Engineer: How does the starting minibinder sit on its target, the flagellar motor switch protein FliG from Rhodobacterales?

Target sequence: MQLVEGTGATPPSASDIRRRKAAIIVQIALSKGQRLPLERLPESSQIALTREISRLRMVDRETLEQVAEEFSGLLSQVALSAPPNMDAVLEMLDGHISPTAAAVLREENARLSGADPWPRVLVLSAEELRPIMETESTEVCAVVLSKLPVSKAAKLLGLLPGERARRITYAVSRTQSVTPAAVHRIGSALAETYGRAAPTAFPEKAGRRLGEILNSSQAATRDEVLESLEQEDPQFAEEVRKAIFTFADLPNRIHKEDVAKIIRVVDGVDLTAALSSAMAAGGDEQLAADYVLDHISQRMASQLRDEIEERGRVKNSVAEAAKSRMIAAIREAADSGEFSLLSDDDEED

Starting design: PSKEELEELAQSIEEDFERLAKELKEVKDKEGEMDPKEYARRVSSYNLQMFGLILAYPVLVEYGFDDGDSEEEYEGYMDRLRRMYARFRRSL

Predicted complex (target, then binder):
């Protein structure tokens, strides 16, 4: 499969195509709630991946499904049994989620992956199927008839010249030798040529997905990506910026009257670790920590300051995890309506 | 990234994958000794972590290679990914 961005002065290289396919896989995984340890990648790779993901908001569902199938095939080129597709991989994960959640994921995967191309073909009316039956080989037509309900197949045959109908009918007797893989390839080709247009592949906004990725990135990396996006698509860059929410952003995103609510939604161990690290770091992080301490009761602020002193220095990895969990809890509380996050367009003070 | 940085990161992912696979086996060996809900939760957690590493590995490789780089070296990494995935499949 070739994934070509249809713009630009330079045709995509083989590595550009592979990188775009990798970005599609990341986007699929994120849309299904899979955690990816992307922070372990080099920062240059994180930047490049994020830029490619920002361009994927225009990728149709069929392209996304083809890339997912190719990825499954790539993983399964070990010289053993037939490779699992993305459906098989998702079934392997089934044991950790509730039956209800598993059913939802299976339904979404079926929609996203296009694991069976035939519904997109079989939904066509007999009149819409007639060009297929008149144009394609009798072997392909026989497979189409074999997939249709009897009444629709009979109606479709009635629309064809008698000689053509007889030849196709004879070919049906030979479909038992057609492999499931061949049937799938035929269906995929027909769906691409004649099938109904695929729905948009990503129901949630691309800006939110990128915001989640950038929240895990270093500030310099995040700023560089946002600057690049601003030049290419200022409106999208603004959507991404609004989705970004880091510890340092607390003074700009949380109204001073809502700060006390943070104490209620954030785990105390995470709160102490985040504040300790931020005060040691100085700069914008210290300002954010001071903002939190300055806008809660004096008694609670004194307790937290004492706990911070007792705790001492916190490993960077522990502190960053604590900050991430803290921000996630705040965002969830805001999504549930306990308070509203401020935006750049709001005038404070 | 440098090719040395790429190899170091690839090895790190592979080492974490093997550690998780070993820990998962230990959990599975103790299935009868723990609450069924706790068993299911731990198995799922390991499977998700291992699968996340499998998904991150090709991103590392694809963003570490361009058209000027050795095709044999690239395929070497893809073979390592395939072996890691085969290991994952067997552990299920």
């Amino acid at each position: 499969m070739q994934l070509v961005e249809g713009t630009g002065a330079t045709p995509p290289s083989a590595s550009d195509i592979r990188r775009r396919k990798a970005a599609i896989i990341v986007q699929i995984a994120l849309s299904k709630g899979q955690r990816l340890p992307l922070e372990r990648l080099p920062e240059s790779s994180q930047i490049a991946l994020t830029r490619e993901i920002s361009r994927l908001r225009m990728v149709d569902r069929e392209t996304l499904e083809q890339v997912a199938e190719e990825f499954s095939g790539l993983l399964s080129q070990v010289a053993l049994s037939a490779p699992p597709n993305m459906d098989a991989v998702l079934e392997m994960l089934d044991g950790h989620i509730s039956p209800t959640a598993a059913a939802v994921l299976r339904e979404e995967n079926a929609r996203l992956s296009g694991a069976d191309p035939w519904p997109r073909v079989l939904v066509l009316s007999a009149e819409e199927l007639r060009p297929i039956m008149e144009t394609e080989s009798t072997e392909v037509c026989a497979v189409v008839l074999s997939k249709l309900p009897v009444s629709k197949a009979a109606k479709l045959l009635g629309l064809l010249p008698g000689e053509r109908a007889r030849r196709i009918t004879y070919a049906v007797s030979r479909t038992q030798s057609v492999t499931p893989a061949a049937v799938h390839r035929i269906g995929s080709a027909l769906a691409e040529t004649y099938g109904r247009a695929a729905p948009t592949a990503f129901p949630e906004k691309a800006g939110r997905r990128l915001g989640e990725i950038l929240n895990s990135s270093q500030a310099a990396t995040r700023d560089e990506v946002l600057e690049s996006l601003e030049q290419e698509d200022p409106q999208f860059a603004e959507e991404v910026r609004k989705a970004i929410f880091t510890f340092a952003d607390l003074p700009n995103r949380i109204h001073k009257e809502d700060v006390a609510k943070i104490i209620r939604v954030v785990d105390g161990v995470d709160l102490t670790a985040a504040l300790s690290s931020a005060m040691a770091a100085g700069g914008d992080e210290q300002l954010a920590a001071d903002y939190v301490l300055d806008h809660i009761s004096q008694r609670m602020a004194s307790q937290l300051r004492d706990e911070i002193e007792e705790r001492g220095r916190v490993k960077n990895s522990v502190a960053e995890a604590a900050k991430s969990r803290m921000i996630a809890a705040i965002r969830e509380a805001a999504d549930s309506g306990e308070f509203s996050l401020l935006s750049d367009d709001d005038e404070e003070d | 990234p440098s090719k040395e940085e790429l190899e170091e990161l690839a090895q790190s992912i592979e080492e974490d994958f093997e550690r998780l696979a070993k820990e998962l086996k230990e959990v599975k060996d103790k299935e009868g000794e723990m609450d069924p809900k706790e068993y299911a939760r731990r198995v799922s957690s390991y499977n998700l972590q291992m699968f996340g590493l499998i998904l991150a590995y090709p991103v590392l490789v694809e963003y570490g290679f361009d058209d000027g780089d050795s095709e044999e070296e690239y395929e070497g990494y893809m073979d390592r990914l395939r072996r890691m995935y085969a290991r994952f499949r067997r552990s299920l």

Analyst: All structures and outcomes here are computed predictions, with no laboratory measurement behind them. The binder's second helix supplies most of the interface, laying Leu55, Val59, Leu60 and Tyr63 across a surface that includes target Leu36, Leu41 and Leu49. Its first helix covers target Pro42. Salt bridges join binder Asp16 to target Arg40 and binder Glu62 to target Arg18.

Engineer: With that as the incumbent, what does the binder mutation D66H do?

Analyst: Asp66, in a loop, only grazes target Ser15 and Arg19. The candidate ranks lower and has no reliable placement. Such light contacts explain little, though a negative charge near that arginine may help.

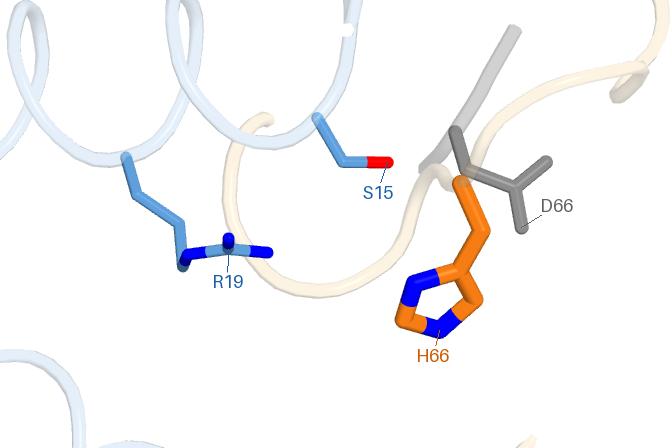
D66H is shown with the old side chain in gray, the new one in orange, and target Ser15 and Arg19 in blue. Throughout, dashed lines are the polar contacts of just the one model drawn; a bond that most other predictions lack is treated as absent in the text.

Engineer: What about Y85F/F88L?

Analyst: Neither third-helix residue touches the target consistently. The pair ranks lower, with no dependable pose. The contacts offer no explanation, and neither mutation can be singled out.

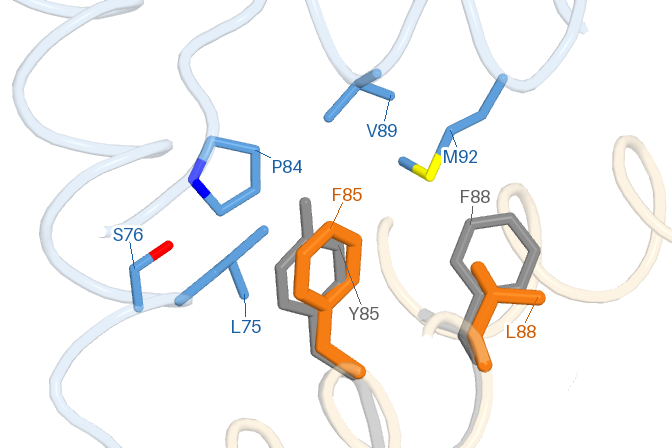
Y85F/F88L is overlaid on the incumbent's pose, with target Leu75, Pro84, Val89 and Met92.

Engineer: And E5V/F51L/Y63F?

Analyst: Glu5 lies against target Pro42, Phe51 against target Gln34, and Tyr63 among target Arg19, Ala22, Ser45, Ala48 and Leu49. This candidate ranks lower, and its placement is uncertain. Disturbing any of those sites could be responsible.

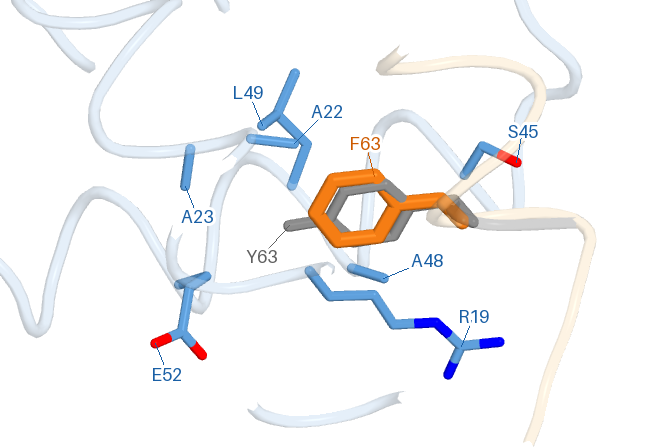
Y63F is overlaid on the incumbent's pose, with target Arg19, Ser45, Ala48 and Leu49.

Engineer: How does L48R/L55I fare?

Analyst: On the second helix, Leu48 has a backbone hydrogen bond with target Gln34, while Leu55 rests on target Gln34 and Leu36. The candidate ranks higher and becomes the incumbent. Arg48 keeps the backbone bond, and Ile55 meets target Ile25, Leu36 and Phe71. Binder Phe51 gains target Met92, while binder Pro58 eases off target Phe71. Isoleucine's branching may fit this hydrophobic patch better, although its effect is not separated from the arginine's.

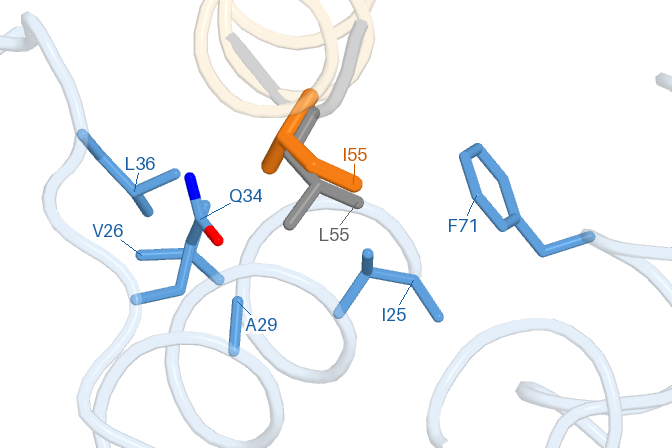
L55I is shown with target Ile25, Gln34, Leu36 and Phe71.

Engineer: What happens with P58Y?

Analyst: Pro58, within the second helix, just brushes target Phe71. The replacement ranks far higher and is carried forward. Tyr58 nestles against target Ala22, Ile25, Phe71 and Leu74. Its ring probably fills hydrophobic space that proline leaves open, and removing proline may also steady the helix. The gain comes despite lost contacts from binder Phe51, Val59 and Arg82 to target Val89, Leu49 and Gln77, respectively.

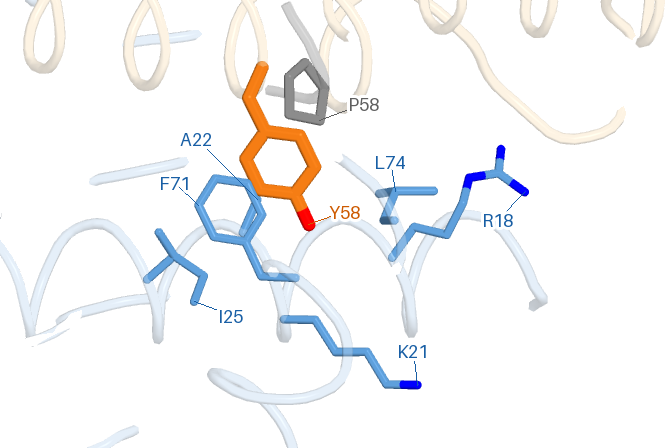
P58Y is shown with target Ala22, Ile25, Phe71 and Leu74.

Engineer: Where does L9I land?

Analyst: Leu9, on the first helix, leans on target Pro42. The ranking is about level, so the incumbent stays. Ile9 touches the same proline, suggesting that either hydrophobic shape serves.

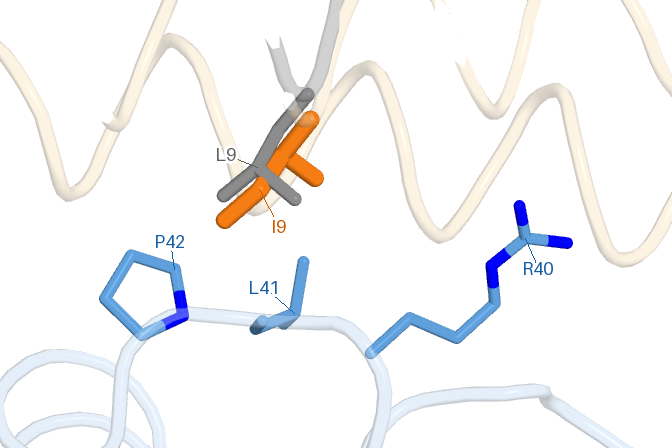
L9I is shown with target Arg40, Leu41 and Pro42.

Engineer: And Y58I/L81E?

Analyst: Tyr58 occupies the patch around target Ile25 and Phe71, and Leu81, on the third helix, contacts target Leu75. Together the mutations rank lower. Ile58 scarcely reaches target Ala22, Glu81 has no stable partner, and the binder shifts. Binder Ile55 picks up target Ile25, but binder Met78 and Arg82 lose target Leu74, and binder Ser12 loses its backbone bond with target Arg40. Removing the ring and putting a charge beside a leucine both plausibly cost hydrophobic packing.

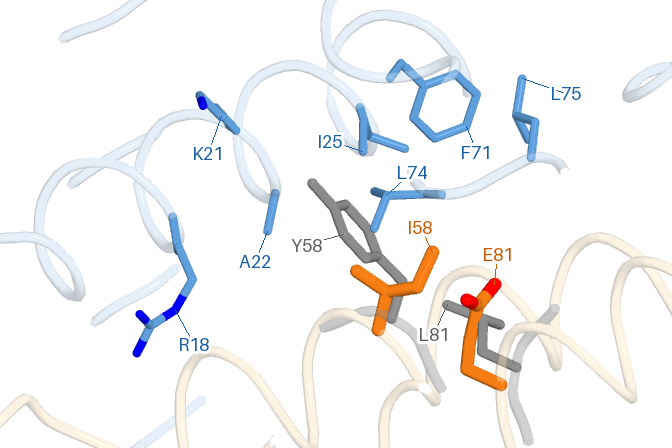
Y58I/L81E is shown with target Ala22, Ile25, Phe71, Leu74 and Leu75.

Engineer: What comes of D16E/I55S/A56Y?

Analyst: Asp16 pairs with target Arg40, Ile55 sits against target Leu36, and Ala56 against target Pro37. This candidate ranks far lower, without a trustworthy pose. A longer acid could strain the salt bridge, serine gives up hydrophobic surface, and tyrosine may crowd alanine's space. Their individual effects are unknown.

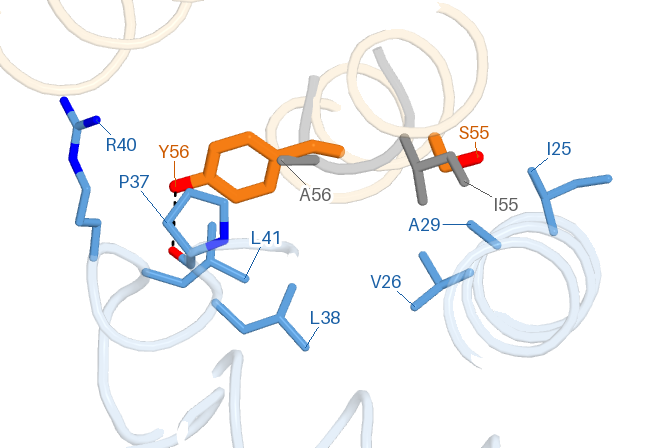
I55S/A56Y is shown with target Ile25, Val26, Pro37 and Leu41.

Engineer: How about R48T/Y63M/D79N?

Analyst: Arg48 has the backbone bond with target Gln34, and Asp79, on the third helix, makes no lasting contact. Tyr63 hydrogen-bonds to the backbone of target Arg19 and lies against that residue and target Ser45, Ala48 and Leu49. The result ranks lower. Yet Thr48 keeps its bond, Asn79 stays unengaged, and Met63 retains the packing partners, with a backbone bond to target Arg19. Binder Val59 and Arg82 even regain target Leu49 and Gln77. The contacts do not explain the drop, though tyrosine may fill its site better than flexible methionine.

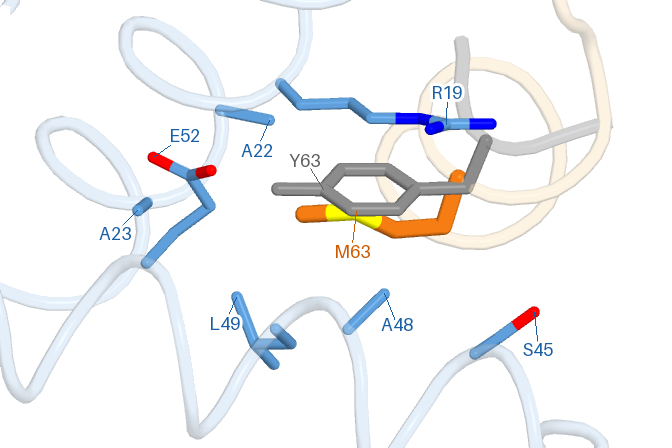
Y63M is shown with target Arg19, Ser45, Ala48 and Leu49.

Engineer: What does R48N/E62Q do?

Analyst: Arg48 bonds with target Gln34 as before. Glu62 forms the salt bridge to target Arg18, touches target Ala22 and has a backbone bond with target Arg19. The ranking hardly moves, and the incumbent remains. Asn48 adds a hydrogen bond to target Gln34. Gln62 loses only the salt bridge, and binder Glu71 now pairs with target Arg18, which may compensate.

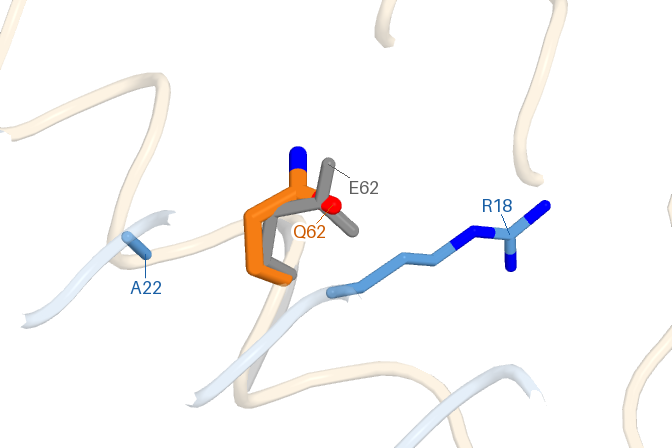
E62Q is shown with target Arg18 and Ala22.

Engineer: And Y39N?

Analyst: Tyr39, on the second helix, has no persistent target contact. The candidate ranks about the same and is not kept. Asn39 has none either, which probably accounts for the indifference.

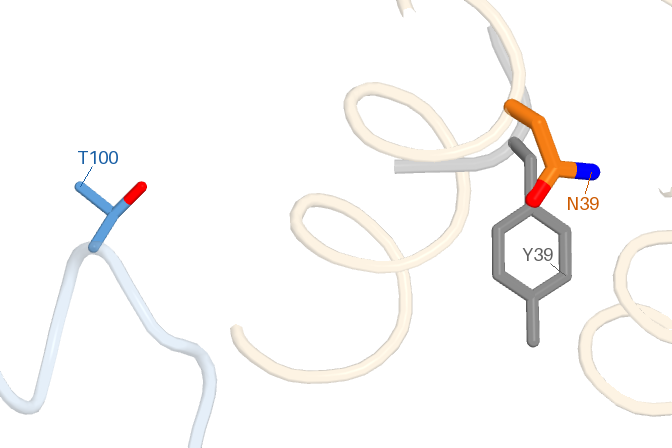
Y39N is shown with target Thr100.

Engineer: How does L9I/N47L/R89I compare?

Analyst: Leu9 touches target Pro42, while Asn47 on the second helix and Arg89 on the third lack regular partners. Ranking higher, this candidate takes over as incumbent. Ile9 stays on target Pro42, Leu47 skims target Leu93, and Ile89 settles against target Pro84. Binder Phe88 also gains target Val89. Since L9I alone is neutral, the benefit likely comes from hydrophobic surface at binder position 47, 89 or both.

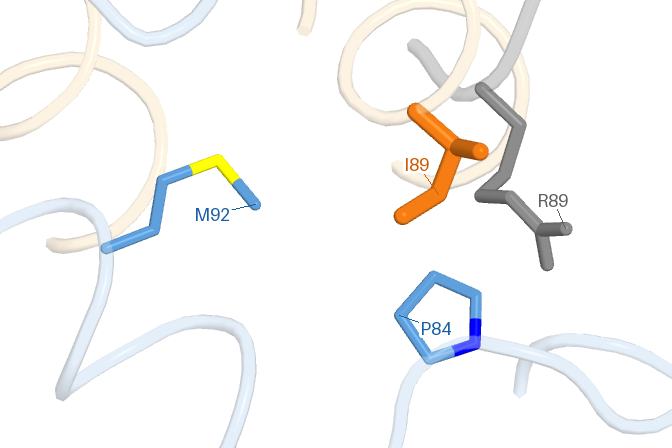
R89I is shown with target Pro84 and Met92.

Engineer: What about L53F/E62D?

Analyst: Leu53, on the second helix, lightly touches target Pro37 and Arg40, and Glu62 engages target Arg18, Arg19 and Ala22. The outcome is roughly a tie, leaving the incumbent in place. Phe53 rests on target Pro37. The shorter Asp62 still contacts target Arg18 and Arg19 but loses the salt bridge and target Ala22. Binder Ile55 gains target Ile25, binder Met78 loses target Leu74, and binder Ser12 loses its backbone bond with target Arg40. These changes may cancel out.

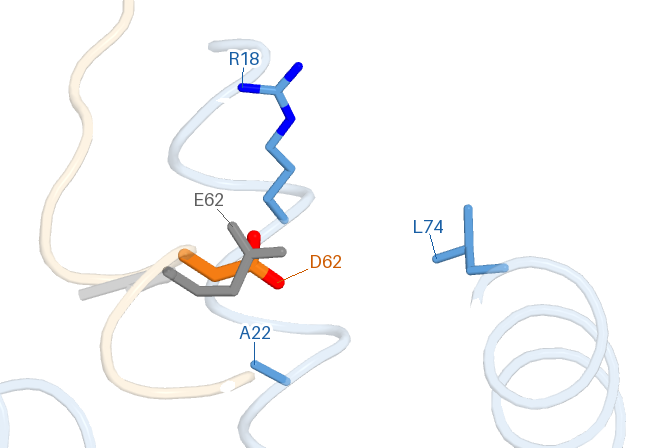
E62D is shown with target Arg18, Ala22 and Leu74.

Engineer: And I9V?

Analyst: Ile9 lies on target Pro42. The rank is essentially unchanged, so isoleucine stays. Val9 keeps that contact, binder Ser44 gains a hydrogen bond to the backbone of target Leu93, and binder Ile55 reaches target Ile25. A smaller aliphatic side chain apparently covers the proline adequately.

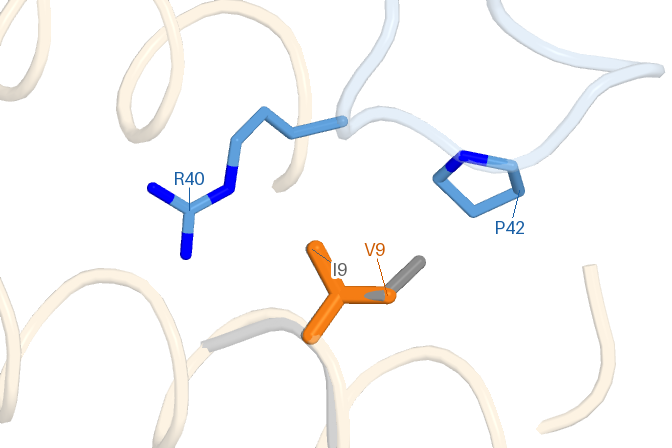
I9V is shown with target Arg40 and Pro42, with the incumbent overlaid on the candidate's pose.

Engineer: Which design ranks highest overall?

Analyst: The one carrying L9I/N47L/L48R/L55I/P58Y/R89I. It ranks far higher than the start, and its interface is predicted with confidence.

Its sequence: PSKEELEEIAQSIEEDFERLAKELKEVKDKEGEMDPKEYARRVSSYLRQMFGLIIAYYVLVEYGFDDGDSEEEYEGYMDRLRRMYARFIRSL

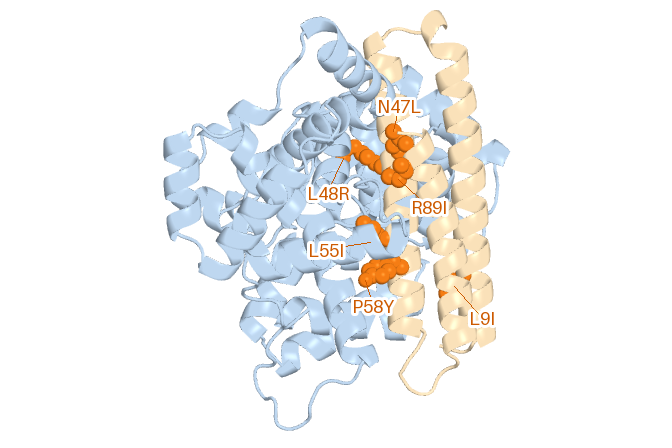
The whole final complex is shown with the target in pale blue, the binder in pale orange, and side chains that differ from the start as orange spheres.

Engineer: What does this target want from a binder?

Analyst: The predictions favor a hydrophobic second-helix face along the target's Ile25, Leu36, Leu41 and Phe71. The clearest preference is for tyrosine at binder position 58, accompanied by aliphatic Ile55, Val59 and Leu60, small Ala56, and aromatic Phe51 and Tyr63. On the binder's third helix, Leu81, Tyr85, Phe88 and Ile89 extend the packing over target Leu75, Pro84 and Val89.

Binder Asp16 and Glu62 complement target Arg40 and Arg18, although the Glu62 salt bridge appears dispensable alongside other changes. Binder position 9 accepts leucine, isoleucine or valine, and position 48 keeps its backbone bond with every side chain tried.

The predictions argue against proline at binder position 58 and histidine at 66. On the less certain evidence of combined mutations, they also disfavor polar residues at 55 or 81, bulk at 56, and replacing the tyrosine at 58 or 63.